Tuning a minibinder against a SPOR domain-containing protein

Target, a SPOR domain-containing protein from Paracoccaceae: MTLHVPKAVRLLPLALVLSAGPVAAGPAEEPPEGFAGATYVDSAGCAFQRAEIGGTVVWADRLAADGQPICGLVPLSVRVSASDLLPEIPRHRRGSVPEFPEPGRYVQVGAFTGQSKADALVVDLAAAGIGAWRQDFPRNGGTLRIIYAGPLGEADRAEVLLRQIRAMGYPDAFLWTRD

Starting binder, 64 residues: MLFRIWVRLPSGRIESDSIELPDDATEEEVRSKVIFVGIIMILEAGEENDEAEVFKEELPDERQ

Modelled complex:
């Protein structure tokens, strides 16, 4: 099949890149496979036009009427790190046991791999007047998010809180005691 | 306005989801919402390295 792209196949990919105008190599990064836009603005703010050559998608510089590349646009892509844009969450704490800030009794309410479920639990507890904390642990290629309430100073209150939390729909909740 | 948000994770895994924003949303509001949703997608993917690329694709306007 590729035998019938016979125009010096070794040179075809390179020639296409070179014929994209004075900007070498195309966009800073290509959009993901499946991106269907006819145009794309890379992370550098430069515009590109989708072309299909031999069934292959190629991103060519968009040029103004004067032949200059069109840049200075708002990018359609951005590199992000979750730790840069969320409140500081200690996701690199090592160990299998939660690190509690103070001695006392704590209720471990639940453990989640999903942030949305963990955040929803914190909201549910706050709505019931229960202060809650989140602690993150790396586990099996992901993050385990543990929600706990405490410290509780009075012994009987810990048992009451545990029963309340279980009745709220968290039957796996249990007590921790930190010395 | 309709957008598809793409996330490309460090592993090469690609996730996508779509969102709708009011037609009067500013460019800054759109960008902030896209980034926020992208972060949720990154965290739900659960990969150890949370540095990823977030892409915005504007979907066809029904007026066309």
């Amino acid at each position: 099949m590729t035998l019938h792209v016979p125009k010096a196949v070794r040179l075809l990919p390179l020639a296409l890149v070179l014929s994209a105008g004075p900007v070498a190599a195309g966009p800073a990064e290509e959009p993901p496979e499946g991106f269907a836009g006819a145009t794309y603005v890379d992370s550098a703010g430069c515009a590109f036009q989708r072309a299909e050559i031999g069934g292959t998608v190629v991103w060519a510089d968009r040029l103004a009427a004067d032949g200059q590349p069109i840049c200075g646009l708002v990018p359609l892509s951005v590199r992000v790190s979750a730790s840069d844009l969320l409140p500081e969450i200690p996701r690199h704490r090592r160990g299998s046991v939660p690190e509690f800030p103070e001695p006392g009794r704590y209720v471990q309410v639940g453990a989640f791999t999903g942030q949305s479920k963990a955040d929803a639990l914190v909201v549910d507890l706050a709505a019931a007047g229960i202060g809650a904390w989140r602690q993150d642990f790396p586990r099996n290629g992901g993050t385990l998010r543990i929600i706990y309430a405490g410290p509780l100073g009075e012994a009987d209150r810990a048992e009451v809180l545990l029963r309340q939390i279980r009745a709220m729909g968290y039957p796996d909740a249990f007590l921790w005691t930190r010395d | 306005m309709l957008f598809r948000i793409w996330v490309r994770l460090p592993s090469g895994r690609i996730e996508s989801d779509s969102i709708e924003l009011p037609d009067d949303a500013t460019e800054e509001e759109v960008r902030s919402k896209v980034i926020f949703v992208g972060i949720i997608m990154i965290l739900e993917a659960g990969e150890e390295n949370d540095e990823a690329e977030v892409f915005k694709e504007e979907l066809p306007d029904e007026r066309q």

The binder's third strand pairs with the target backbone at L76, V78 and V80. Binder W6 and F55 rest against the target loop around P32, while the binder helix meets target V78, A82, L85 and L86. All structures and outcomes here are computed, not measured, and real binding may differ. Residues belong to the binder unless marked as the target's.

Does the I39L, E48D, E53L mutant bind less well than the starting design?

Prediction: No, about as well, so the start is kept. L39 still touches target A82 but loses target L85 and L86. L53 sheds a like-charge approach to target E29 and a salt bridge to target R79, packing against both instead. E51 takes over that bridge, so gains and losses may cancel. Position 48 makes no lasting contact.

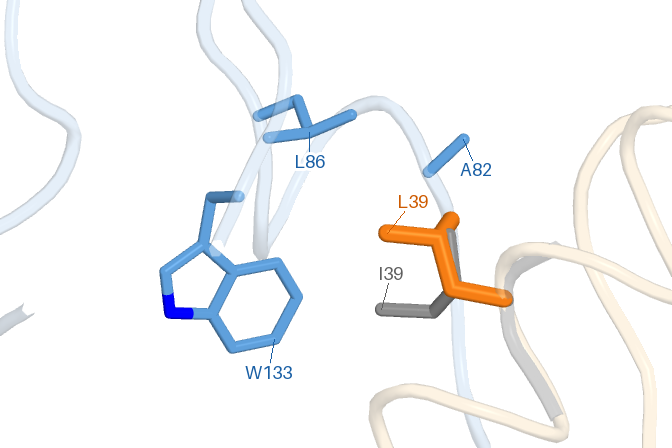
I39L near target A82, L86 and W133, with the old side chain gray, the new one orange and target residues blue. The close-ups each come from a single predicted structure, whose polar contacts are dashed; only those that persist from model to model count as bonds in the text.

True or false: relative to the start, W6L with L43Q would favor binding.

Prediction: False; it would disfavor binding. W6 lies against target P32, G34 and F35, and helix residue L43 against target A82. The mutant cannot be placed reliably, but losing a broad ring and making a nonpolar contact polar could both hurt.

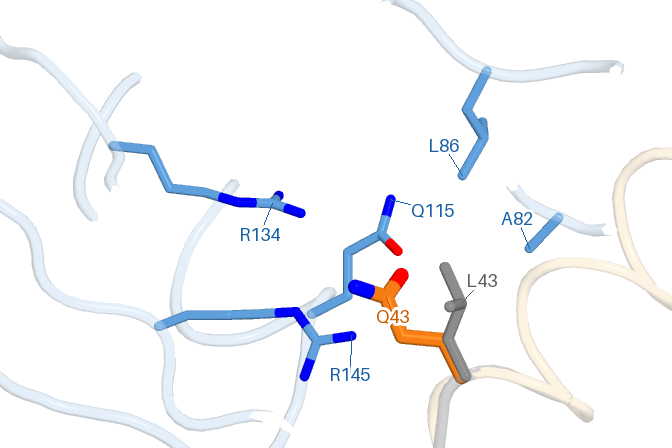
L43Q with target A82, L86 and R134.

Could E48S, E53R and F55H cost the binder some grip?

Prediction: Yes, the grip loosens greatly. F55 nestles among target E29, P31, P32, Y40 and S77, which may suit the more polar histidine poorly. Arginine at 53 could also repel target R79, though the new arrangement is uncertain.

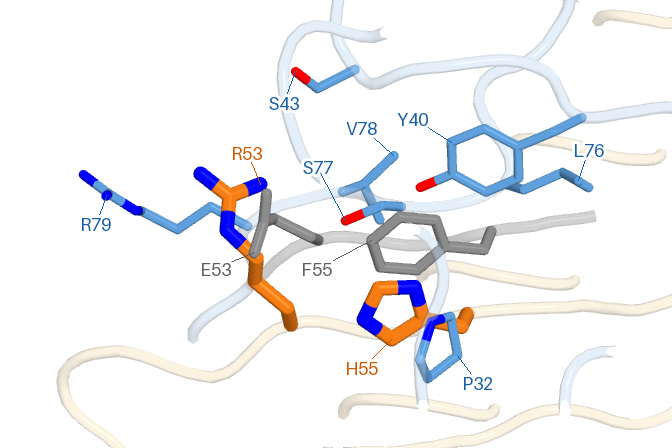
F55H and E53R with target P32, Y40, S77 and R79.

Does the E27V, R31L mutant bind less well than the start?

Prediction: Yes, less well. On the helix, E27 only grazes target V74, and R31 target V74, P75 and V78. These faint contacts do not explain the loss.

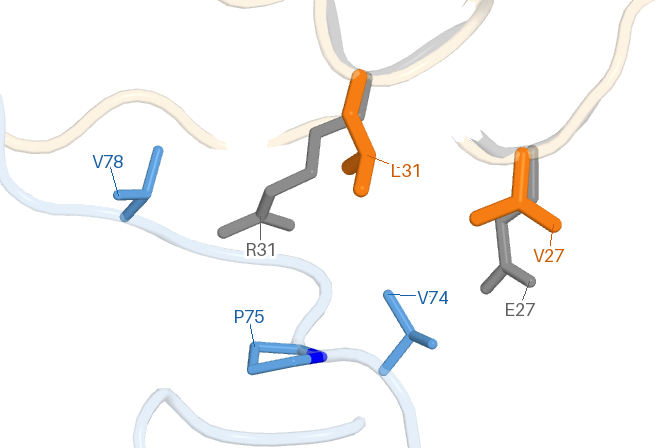
R31L and E27V with target V74, P75 and V78.

True or false: I14M, I40N and V54Y together would favor binding.

Prediction: False; they would strongly disfavor it. I14 touches target P32, V54 pairs with the backbone of target V78, and I40 has no stable target partner. No dependable complex emerges; tyrosine may crowd the paired strands, and asparagine may weaken the helix.

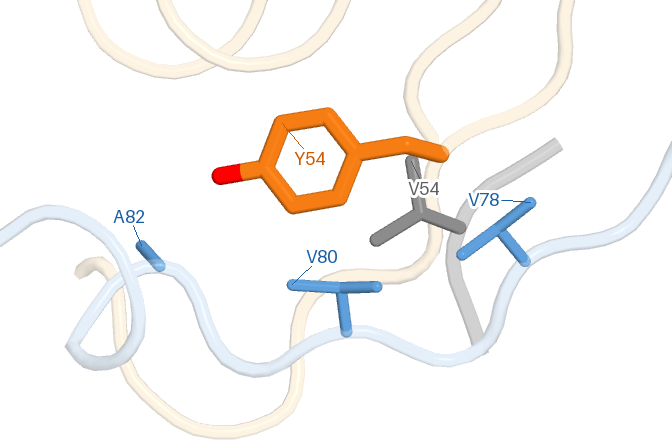
V54Y with target V78, V80 and A82.

Could E48Q with E57L weaken the binder's hold?

Prediction: Yes, considerably. Loop residue E48 has no regular contact, but E57 leans on target F35 and hydrogen-bonds to the backbone of target A36. A leucine side chain cannot make that bond, a plausible cost.

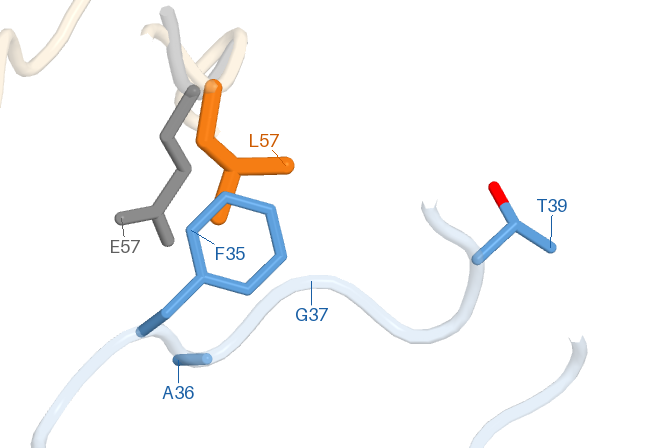
E57L with target F35, A36 and G37.

Does the R8K, K56Y mutant bind less well than the start?

Prediction: Yes, less well. R8 hydrogen-bonds to the backbone of target E30, which the shorter lysine may not reach. K56 pairs with target L76 through backbone atoms that tyrosine also has, so its part is unclear.

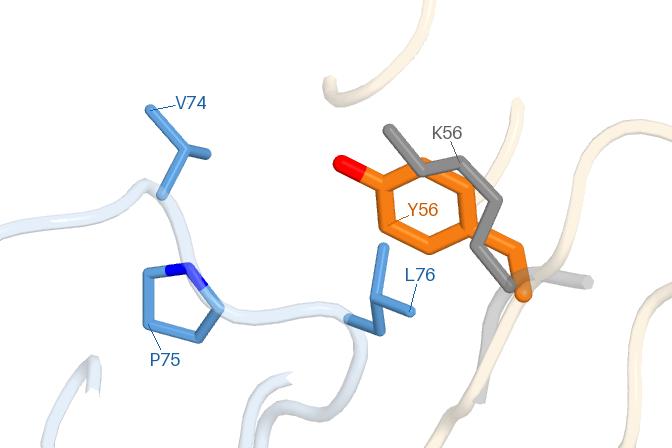
K56Y with target V74, P75 and L76.

True or false: E51Q with A52V would favor binding.

Prediction: False; it would disfavor binding. E51 rests on target R79, and A52 pairs with the backbone of target V80. Branched valine may fit poorly here, but there is no trustworthy mutant structure to confirm it.

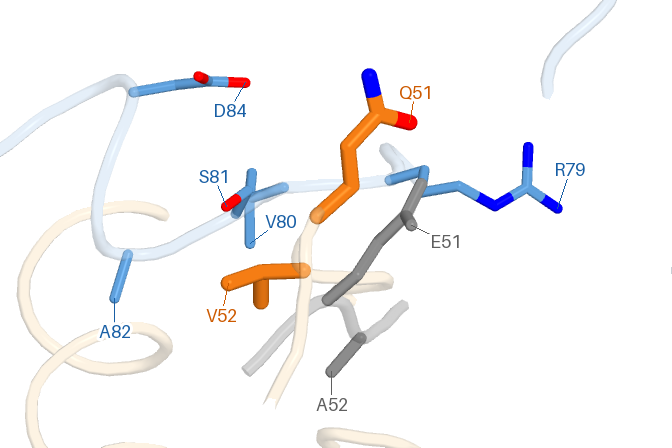
A52V and E51Q with target R79, V80 and S81.

Could A52V, F55I and E57V cost the binder some grip?

Prediction: Yes, a great deal. All lie on the pairing strand. The swaps remove the ring beside target P32 and Y40 and the polar side chain reaching target A36, probably weakening the hold on that region.

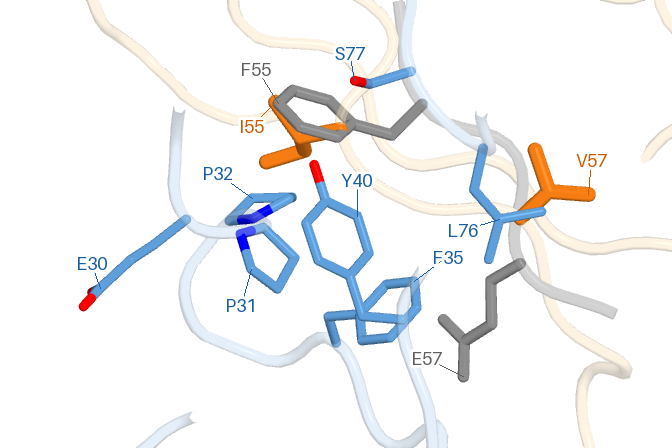
F55I and E57V with target P32, F35 and Y40.

Does the D50N, K56R mutant bind less well than the start?

Prediction: No, it binds far better and becomes the best design so far. R56 keeps the backbone bond to target L76 and now also packs against it. Loop residue N50 gives up hydrogen bonds to target S81 and S83, and E53 loses its bridge to target R79. Meanwhile I35 and I39 meet target V80, and F36 meets target L85. Better nonpolar packing may outweigh the polar losses, but neither swap can take sole credit.

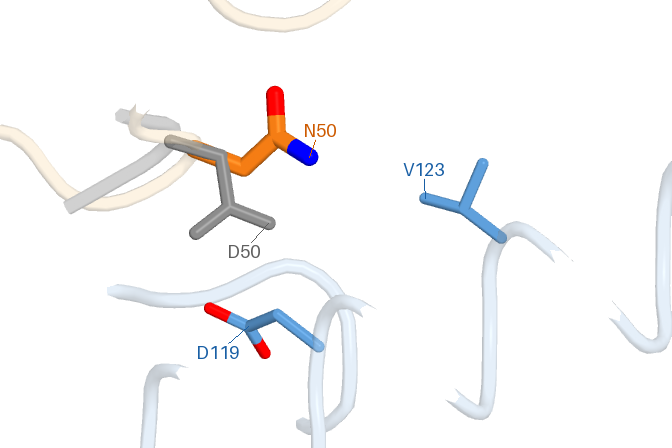
D50N with target D119 and V123.

True or false: adding I35N, E51V and V54A to the best design so far would favor binding.

Prediction: False; it would disfavor binding. V51 adds contact with target R79, and A54 keeps its pairing and packing. However, N35 only brushes target V80, and I39 loses touch with it. Thinner hydrophobic cover over this valine is a likely cause.

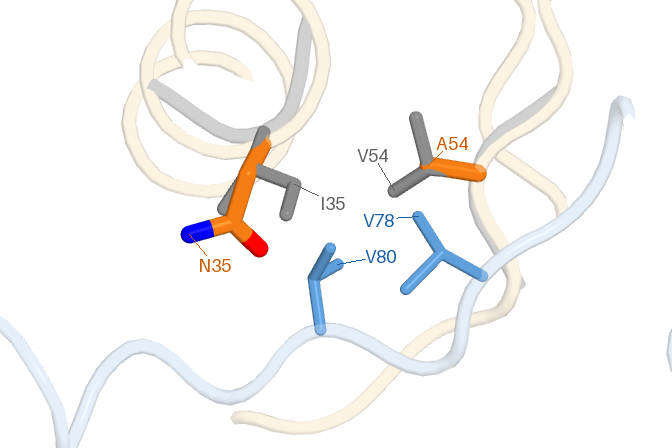
V54A and I35N with target V78 and V80.

Could R8Y, E48D and A52G loosen the grip of the best design so far?

Prediction: Yes, sharply. The mutant's placement is unresolved. Tyrosine may forfeit arginine's bond to target E30, while flexible glycine may unsettle the strand opposite target V80.

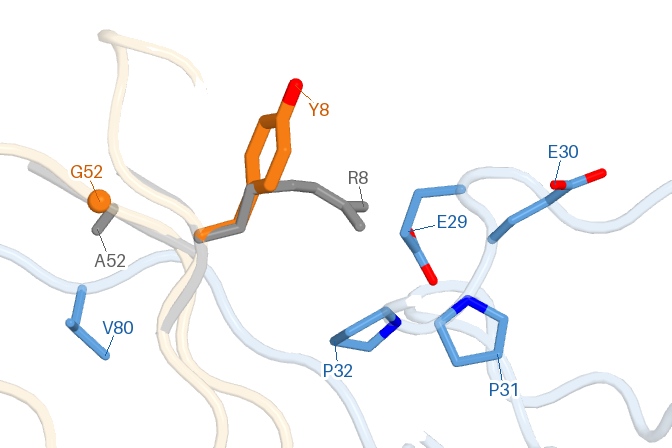
R8Y and A52G with target E30, P32 and V80.

Does the R8Y, N50D, A52G mutant bind less well than the best design so far?

Prediction: Yes, far less well. The same bonds to target E30 and V80 are at risk. Restoring aspartate at 50, where asparagine only skims target V80, S81 and A82, brings no rescue.

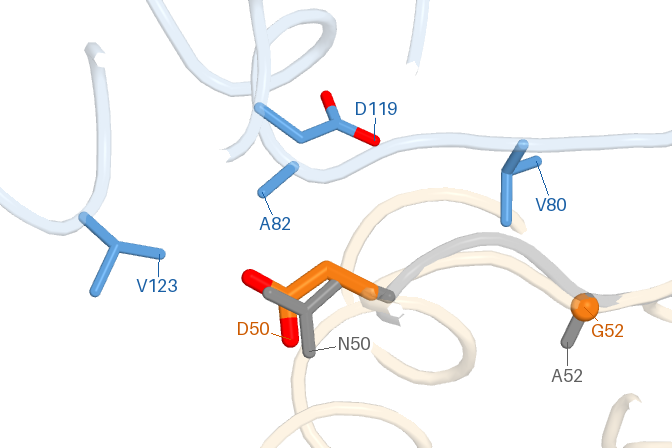
N50D and A52G with target V80, A82 and D119.

True or false: W6F, V54L and E57Y would favor binding.

Prediction: False; they would strongly disfavor it. W6 and E57 both touch target F35, while V54 sits against target V80. Although W6F and V54L stay hydrophobic, the altered shapes may fit poorly, as may the bulky tyrosine.

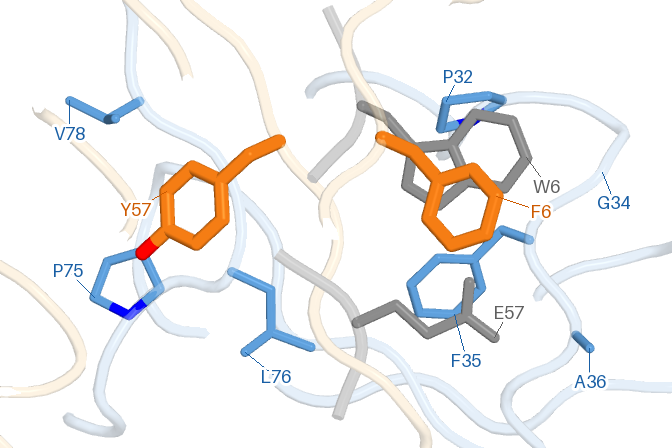
E57Y and W6F with target P32, G34, F35 and A36.

Could R8Y with N50D cost the binder some grip?

Prediction: Yes, the grip loosens greatly, even with A52 intact. Every mutant replacing R8 fares poorly, suggesting that its bond to target E30 matters, though N50D may contribute here.

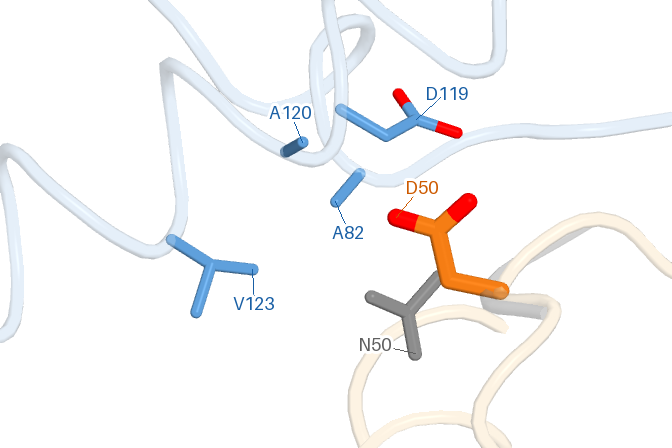
N50D with target A82, D119, A120 and V123.

Does the D17S, I42L, N50D mutant bind less well than the best design so far?

Prediction: No, it binds far better, and these swaps carry forward alongside K56R. The binder shifts on the target. S17 hydrogen-bonds to target W176, where aspartate had no lasting contact; L42 eases off target V80; and D50 pairs with the backbone of target A82. S18 now pairs with target T177, I19 meets target F174, and R4 forms a salt bridge with target D179. Removing the charge at 17 may help the second strand dock, but no mutant isolates that swap.

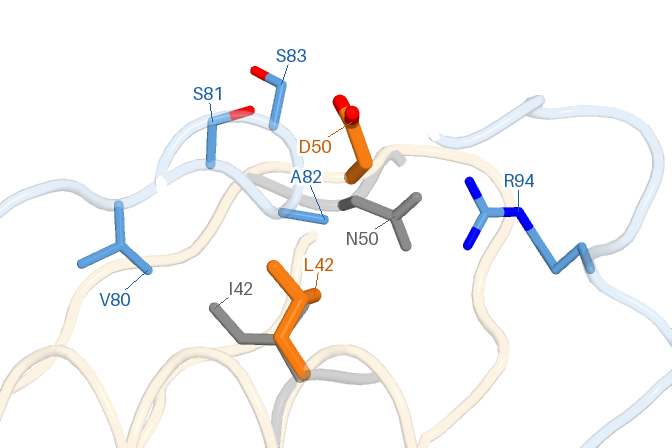
N50D and I42L with target V80, S81 and A82.

True or false: relative to this new design, L21P, F36I and I39N would favor binding.

Prediction: False; they would disfavor it. F36 spans target L85, Q108, A111, I146 and F174, whereas I36 reaches only target L85. P21 nearly loses target F174. N39 gains a bond to the backbone of target A82, and P22 meets target R166, apparently too little to offset the lost packing.

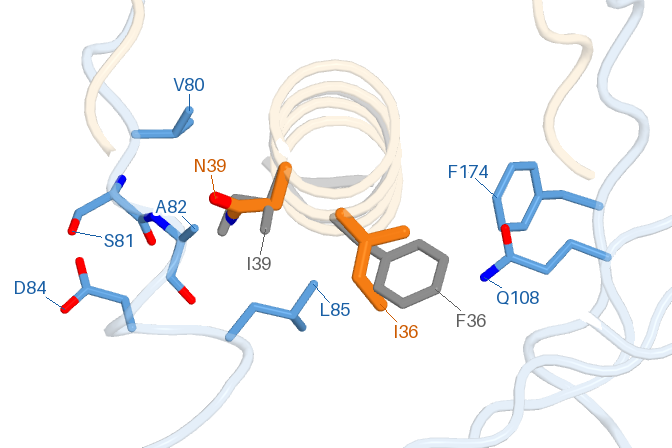
I39N and F36I with target V80, A82, L85 and F174.

The best design overall, predicted to bind far better than the start, carries D17S, I42L and K56R, with position 50 back to aspartate: MLFRIWVRLPSGRIESSSIELPDDATEEEVRSKVIFVGIIMLLEAGEENDEAEVFREELPDERQ

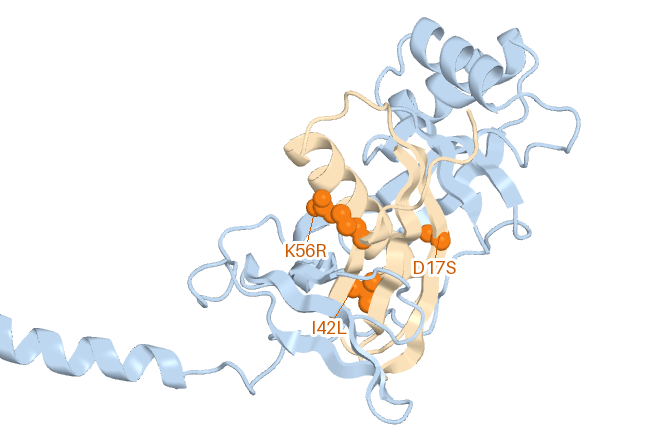
The final complex, target pale blue and binder pale orange, with side chains that differ from the start as orange spheres.

What does this target want from a binder? The predictions favor backbone pairing along both target L76 to V80 and target L175 to T177, with a hydrophobic helix face between them: I35 and I39 on target V80, aromatic F36 reaching target F174, and V37, I40 and M41 on target W176. At the target's E30 to A36 loop, they favor large rings at 6 and 55, with arginine at 8 and glutamate at 57 for hydrogen bonds. Alanine at 52 and valine at 54 appear to suit the pairing strand. Serine at 17, leucine at 42 and arginine at 56 are favored in combination, while the E53 salt bridge seems dispensable.

The predictions argue against shrinking the aromatic residues, putting asparagine on the helix's hydrophobic face, replacing R8 or E57, or resizing 52 and 54. Because the swaps come in groups, each single-position preference remains an inference.